# Designing an antibody Fv against a bacterial HNH nuclease domain-containing protein

The starting design was an antibody Fv that sat against a bacterial HNH nuclease domain-containing protein, binding mainly through its heavy chain in the model. All structures and binding effects here are computational estimates that experiments would have to confirm.

Target: MAFSEETIQQVWEKATPVAGNDPAVWRQDQCKAWIGRRFYGNRNSEYGWEIDHIVPVSKGGTDNLSNLRPLQWDNNASRQNDRLVCKITASGTHNTEK

Starting design: VH: QVQLQESGPGLVKPSETLSLTCTVSGGSVTGFRSVWGWIRQPPGKGLEWIGSINYSRYPSYNPSLKSRVTISVDTSKNQFSLKMNSMTAADTAVYYCARLSHRSSESLPDYAVIVFDYWGQGTLVTVSS VL: QSALTQPPSVSGAPGQRVAISCTGSSASISVENDVHWYQQLPRTAPKLLIYGNNQRPSGVPDRFSGSQSGTSASLVITGLQPEDEADYFCQSYDTSQRAFVFGTGTKVTVL

Structure prediction before any mutation:
């Protein structure tokens, strides 16, 4: 069930680097929310992030890297009818609700 | 300054459900980025994280306890709560509520670590017939 | 079990140095998983003592220091004082379990 460390790293590398920030440590998800590499799977952090299946497994989506994206956990949880709803985005060095 | 206070019964019978409440003052339980946790300590023993709940009301639970633990928030009373089913003598402990906060560290200079920085006084719960 | 391993007790005379080890796994202590320390005085709640391996919150004396190497961490108390007699717990986040984990605890006795 859990993704390998290699897959987690590959999905992390799909997240958007931001100039002036170490891309090994800080990136942004598709909603431009800050995510931190060390906070993978940690919903106790505002920078926590998860691997989302672009096509859900319930609809035949696979674990191929092309079907995986990194999302801040509240952006992942806010998905509606397979549509990404960007609830969280960056404001300065913090995240905020849109 | 955030302050936390546990409340609930000090005695629970075996097989019954423990119900504890933590009252938060000096801050909001639903404040953006707020995370609230429960930790317990059996007498003379170490600390065990039970679970926590974030500002969007998504809980995280210790896998060893997950099957019998529920953490929830009551925004109208500015409280968060712990329910633990099927109590046994092994669950006798001091129960603490706590806040999780980000702190800076030298390896991640802005705010890369999460710590339990505010604790309630703790409440002893004894499981006895 | 997921607990971080600590010695059950250490002791020292006033003014001496004591060290407390904290041992985990690559999932719980690493360059990605910092170690924090809490002091628990008798009949009180734990108090944050060291965070991020080696950072002291305001009000913590500089005789307390921490370090991390490999899958282990250490808390060092120099100039040991009678008021340092307490239980000490390390804590980290275990990425494989997605859980906060505490050490088994160390009682420091001042002789």
């Amino acid at each position: 069930m859990a993704f390998s460390e290699e897959t987690i790293q590959q999905v992390w590398e799909k997240a958007t680097p931001v100039a002036g920030n170490d891309p090994a440590v800080w990136r942004q998800d598709q909603c431009k929310a800050w995510i931190g590499r060390r906070f993978y799977g940690n919903r106790n952090s505002e920078y926590g992030w998860e691997i989302d299946h672009i096509v859900p497994v319930s609809k035949g989506g696979t674990d191929n890297l092309s079907n995986l994206r990194p999302l801040q956990w509240d952006n992942n949880a806010s998905r509606q009818n397979d549509r990404l709803v960007c609830k969280i985005t960056a404001s300065g060095t913090h995240n905020t609700e849109k | 300054q955030v302050q936390l206070q546990e409340s609930g019964p000090g005695l629970v019978k075996p097989s019954e459900t423990l119900s504890l409440t933590c009252t938060v003052s000096g801050g909001s339980v639903t404040g953006f980025r707020s995370v609230w946790g429960w930790i317990r300590q059996p007498p003379g023993k170490g600390l065990e994280w039970i679970g926590s709940i974030n500002y969007s009301r998504y809980p995280s639970y210790n896998p060893s306890l997950k099957s019998r633990v529920t953490i929830s928030v009551d925004t109208s009373k500015n409280q968060f709560s712990l329910k633990m089913n099927s109590m046994t003598a092994a669950d006798t402990a001091v129960y603490y509520c706590a806040r999780l906060s980000h702190r800076s560290s030298e390896s991640l200079p802005d705010y890369a670590v999460i710590v339990f920085d505010y604790w309630g006084q703790g409440t002893l719960v004894t499981v006895s017939s | 079990q997921s607990a971080l391993t600590q010695p059950p007790s250490v002791s020292g005379a006033p003014g001496q140095r004591v060290a407390i080890s904290c041992t985990g796994s690559s999932a719980s202590i690493s360059v990605e998983n910092d170690v924090h320390w809490y002091q628990q005085l008798p009949r009180t709640a734990p108090k944050l003592l060291i965070y991020g391996n080696n950072q002291r919150p305001s009000g913590v004396p500089d005789r307390f220091s921490g370090s991390q190497s490999g899958t282990s961490a250490s808390l060092v108390i120099t100039g040991l004082q009678p008021e340092d007699e307490a239980d000490y717990f390390c804590q980290s986040y275990d990425t494989s379990q997605r859980a906060f984990v505490f050490g088994t605890g160390t009682k420091v006795t001042v002789l």

Binder residues carry H: (heavy) or L: (light), while target residues have no prefix. Numbering is sequential along each chain, not an antibody scheme.

The target's R38–Y47 loop lay against CDR-H3 and the light chain, with N44 surrounded by H:V35, H:S52, H:L100, H:I114 and L:F100. CDR-H2 covered the helix bearing W73, D74 and A77, and CDR-H1 reached the strand residues I88 and H94–E97. Each candidate was made from, and compared with, the best design so far: the incumbent.

## 1. L:R98→E

In CDR-L3, L:R98 rested against G41, and this mutation reversed its charge. The candidate came out behind in the prediction and was dropped. The glutamate only grazed G41, although H:P109 gained contact with W26 and H:A112 with Y47. An acid may suit this spot poorly, but the contacts do not show why.

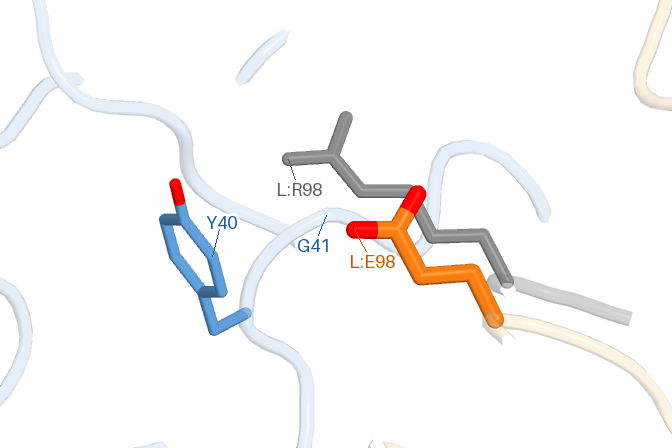
L:R98→E beside Y40 and G41, with the old side chain gray, the new one orange and target residues blue. Here and below, any dashes link polar atoms that lie close in one sampled model; a bond that most other predictions lack is treated as absent in the text.

## 2. H:I114→K

H:I114, in CDR-H3, lay against F39, N44 and S45. Lysine there was predicted to weaken binding greatly, and isoleucine stayed. The complex could not be modelled reliably, so no new contacts can be assigned. Burying a charge beside F39 would probably be costly.

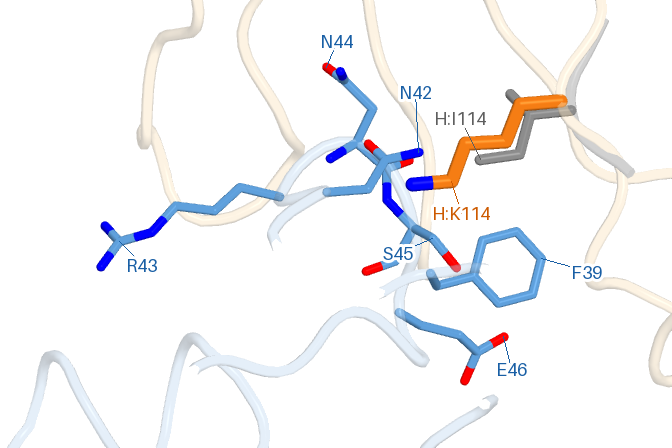
H:I114→K laid onto the earlier design's pose, with F39 and N42–E46.

## 3. L:R98→L

Leucine replaced the arginine that touched G41. Predicted binding was essentially unchanged, and the incumbent stood. Leucine kept the G41 contact, and the backbone of L:E32 gained a hydrogen bond to R38. A positive charge therefore seemed unnecessary here.

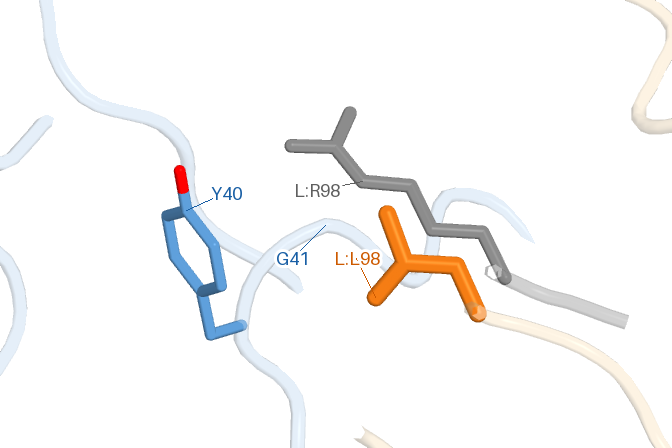
L:R98→L beside Y40 and G41.

## 4. H:I114→V

This mutation trimmed one carbon from the isoleucine that met F39, N44 and S45. The predicted effect was negative, so it was discarded. Valine touched only S45, suggesting that a hydrophobic side chain also needed enough length to fill this space.

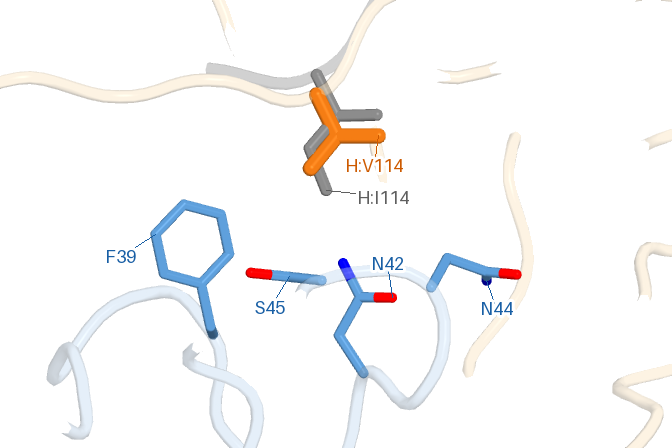
H:I114→V with F39, N42, N44 and S45.

## 5. H:I114→W

The same isoleucine, nestled against F39, N44 and S45, became a bulky tryptophan. This candidate scored far below the incumbent in the prediction and was set aside. No dependable binding pose emerged. Together with lysine and valine, this suggested a snug site sensitive to both size and charge.

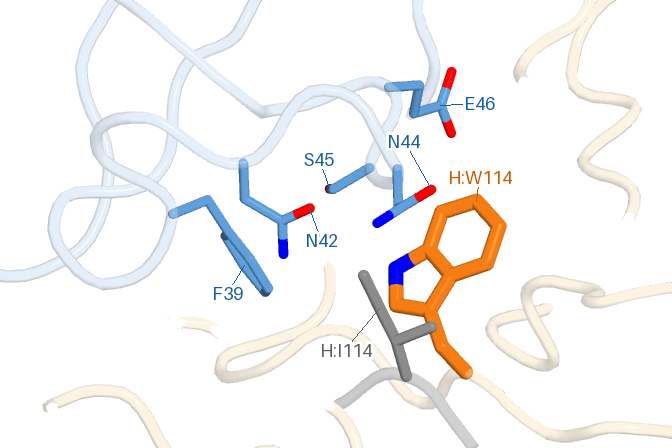
H:I114→W with F39, N42 and N44–E46.

## 6. H:R33→K

H:R33 in CDR-H1 contacted E46 and H94, forming a salt bridge with E46 and a hydrogen bond to the N95 backbone. With lysine, predicted binding stayed about level, and arginine was retained. Lysine lost H94 but kept both polar interactions, so a long, positively charged side chain was probably the main requirement.

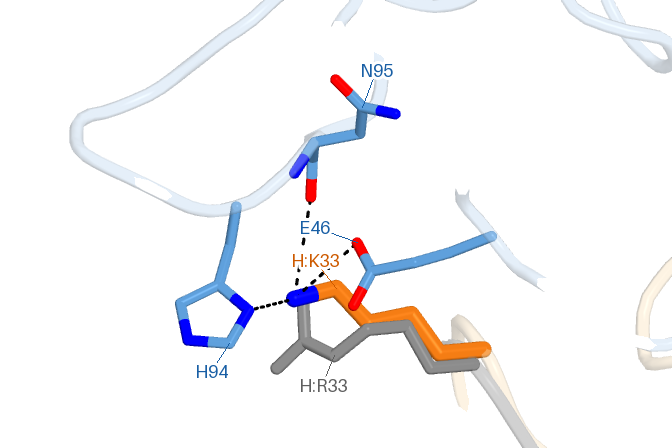
H:R33→K with E46, H94 and N95.

## 7. H:P109→L

H:P109 in CDR-H3, which had no consistent contact with the target, became leucine. The mutation was predicted to strengthen binding, and the candidate became the incumbent. Leucine only brushed V25 and W26, which explains little by itself. Removing proline also frees a backbone NH and relaxes the loop, which may have helped it settle.

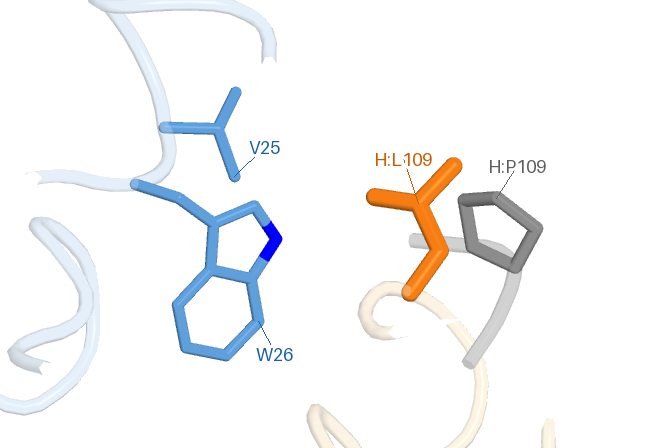
H:P109→L beside V25 and W26.

## 8. H:H102→E

Glutamate replaced H:H102, a CDR-H3 residue that touched F39, S45 and Y47 and hydrogen-bonded to S45. Predicted binding was greatly improved, and the mutation was carried forward with H:L109.

The glutamate kept the S45 bond and Y47 contact and added a hydrogen bond to the E46 backbone. H:S104 now met and hydrogen-bonded to Y47, and H:R33 bonded to H94, while the L:D34 salt bridge to R38 disappeared. A carboxylate is a good acceptor for backbone NH and hydroxyl groups, and this network apparently outweighed the nearby negative charge of E46.

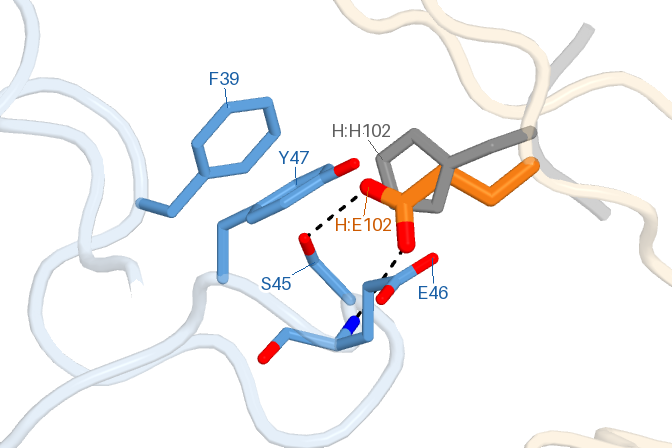
H:H102→E with F39, S45, E46 and Y47.

## 9. H:D110→M and L:F100→I

H:D110 in CDR-H3 bonded to W26 through its backbone, and L:F100 in CDR-L3 lay against N44. Changed together, they came out far behind in the prediction, and neither mutation was kept. Methionine reached W26, W34 and T93, but isoleucine scarcely met N44, and H:S104 lost its hold on Y47. Poorer enclosure of N44 or a shifted CDR-H3 could be responsible; the two mutations were not tested separately.

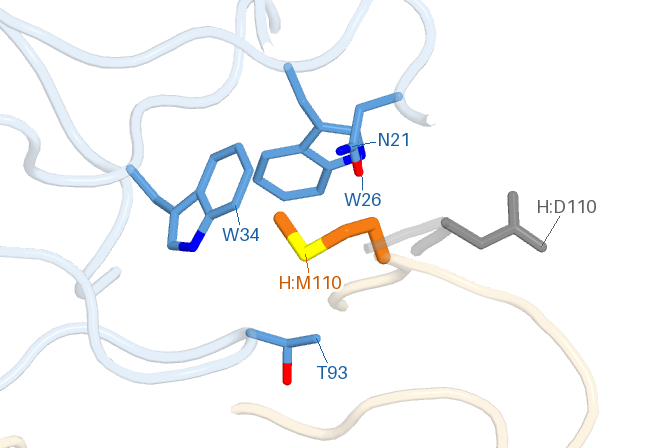
H:D110→M with N21, W26, W34 and T93.

## 10. H:L108→Y

H:L108 in CDR-H3 only skimmed G20, N21 and T93. Tyrosine made no real difference to predicted binding, so leucine remained. The ring skimmed the same residues, suggesting a peripheral position where extra bulk found little to hold.

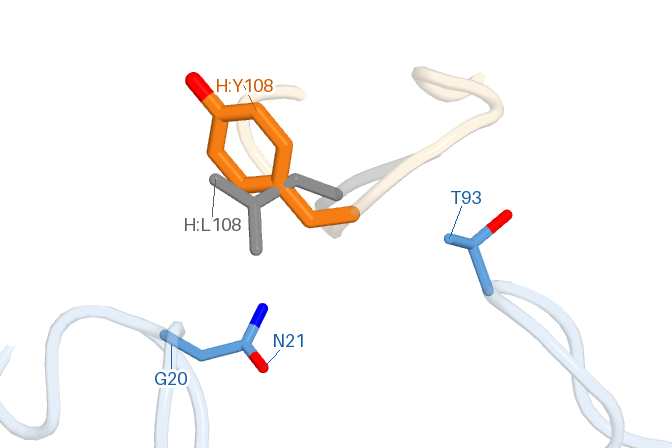
H:L108→Y near G20, N21 and T93.

## 11. H:F32→H and H:S105→A

H:F32 in CDR-H1 sat against I88, N95, T96 and E97, while the backbone of H:S105 in CDR-H3 bonded to T93. The pair of mutations was predicted to weaken binding sharply and was rejected.

Histidine made no lasting contact, and alanine only grazed T93. H:R33 lost its packing against E46 and its bond to H94, and H:V35 lost N44. A more polar ring may anchor poorly on these strands, though the alanine's share of the damage is unknown.

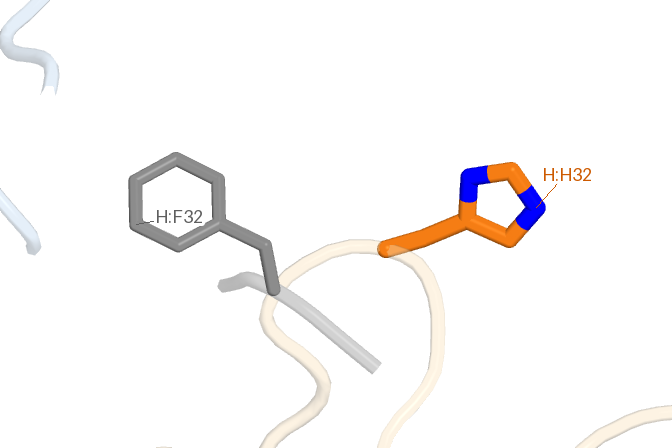
H:F32→H, with the old binder laid onto the new pose.

## 12. H:L109→V

In the current incumbent, H:L109 had settled against W26, W34, Y47 and T93, with backbone hydrogen bonds to N21 and W26. With valine, predicted binding was reduced, and leucine stayed. Valine had no persistent target contact. Since it has a backbone NH too, leucine's advantage probably also involved its shape and its reach into this aromatic patch.

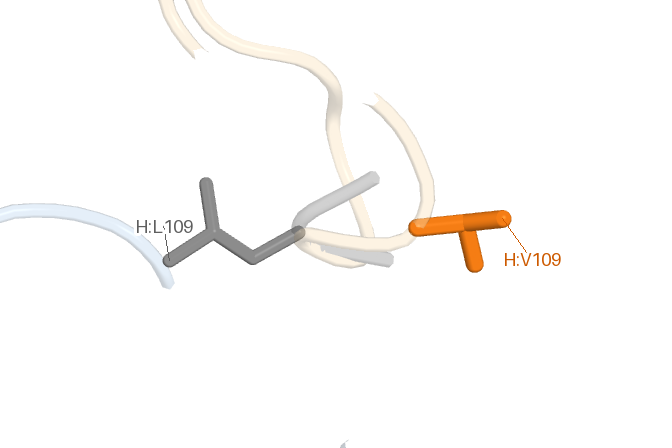
H:L109→V, with the old binder laid onto the new pose.

## 13. H:S56→R and L:R98→N

H:S56 in CDR-H2 touched W73 and hydrogen-bonded to D74 and K87, while L:R98 now leaned on Y40. The double mutant scored above the incumbent in the prediction and replaced it.

The new arginine lay along W73 and D74 and formed salt bridges with D74 and E97, despite the like charge of K87 nearby. Asparagine made only glancing contact with Y40, G41 and N42. The salt bridges offer a plausible explanation, but neither mutation was tried alone.

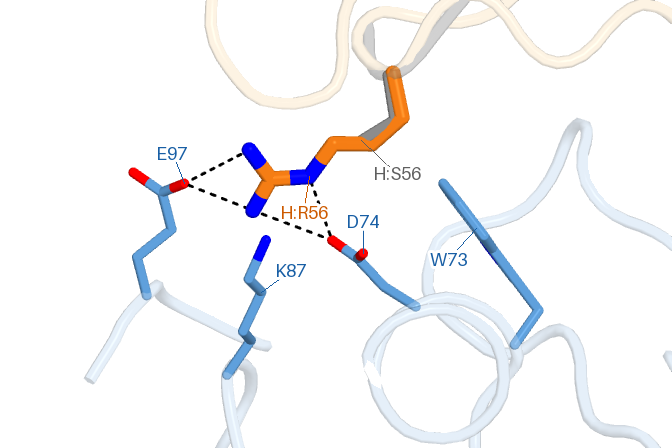
H:S56→R with W73, D74, K87 and E97.

## 14. H:S104→H

Histidine replaced H:S104, which touched and hydrogen-bonded to Y47 from CDR-H3. The predicted effect was negative, leaving the incumbent in place. Histidine still bonded to Y47 and reached H94, but the backbone bonds from H:S105 to T93 and from H:D110 to W26 were lost. The larger side chain may have nudged the loop out of position.

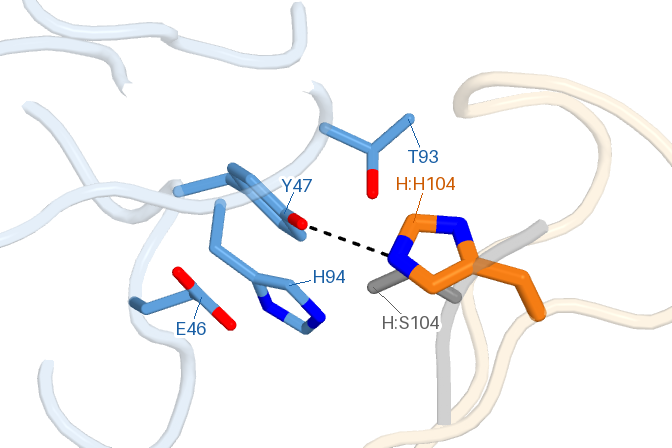
H:S104→H with E46, Y47, T93 and H94.

## 15. H:S60→F

H:S60 in CDR-H2 lay just within reach of R43 and N44. The phenylalanine candidate fell far behind in the prediction and was not adopted. Its ring contacted N42 and N44, and the H:E106 backbone gained a bond to T93. These gains do not explain the result, though a large nonpolar ring may have crowded this polar loop.

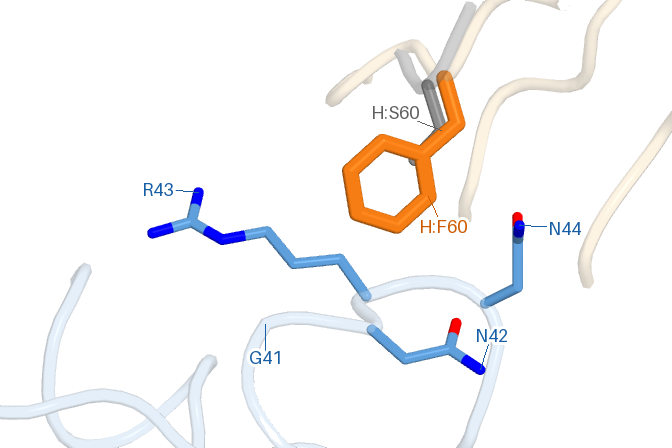
H:S60→F beside G41, N42, R43 and N44.

## The final design and what the target wants

The best design was candidate 13, carrying H:S56→R, H:H102→E, H:P109→L and L:R98→N. It scored far above the start in the prediction, and its interface was modelled with confidence.

Final design: VH: QVQLQESGPGLVKPSETLSLTCTVSGGSVTGFRSVWGWIRQPPGKGLEWIGSINYRRYPSYNPSLKSRVTISVDTSKNQFSLKMNSMTAADTAVYYCARLSERSSESLLDYAVIVFDYWGQGTLVTVSS VL: QSALTQPPSVSGAPGQRVAISCTGSSASISVENDVHWYQQLPRTAPKLLIYGNNQRPSGVPDRFSGSQSGTSASLVITGLQPEDEADYFCQSYDTSQNAFVFGTGTKVTVL

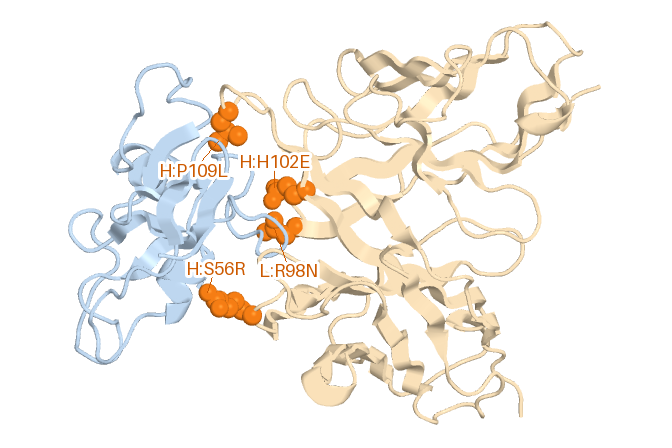
The final complex, with the target pale blue, the binder pale orange and side chains that differ from the start as orange spheres.

The predictions favor a close fit around the target's R38–Y47 loop. Glutamate at H:102, bonding to S45 and the E46 backbone, gave the largest predicted gain. Isoleucine suited H:114 against N44 and S45, and a small serine suited H:104 beside Y47. Next to this loop, the W26, W34 and Y47 patch favored leucine at H:109 over proline or valine.

The predictions also favor a positive charge facing E46, from either arginine or lysine at H:33. On the helix, H:Y55 and H:Y58 supplied aromatic contact with W73, and H:R56 paired with D74 and nearby E97. That arginine, like the phenylalanines at H:32 on the strands and L:100 on N44, is supported only by paired mutations.

H:108 tolerated tyrosine and L:98 tolerated leucine, with no predicted gain. The changes to avoid, by these predictions, are an acid at L:98, a charged, smaller or much larger residue at H:114, and bulky rings at H:60 or H:104, even when they add contacts.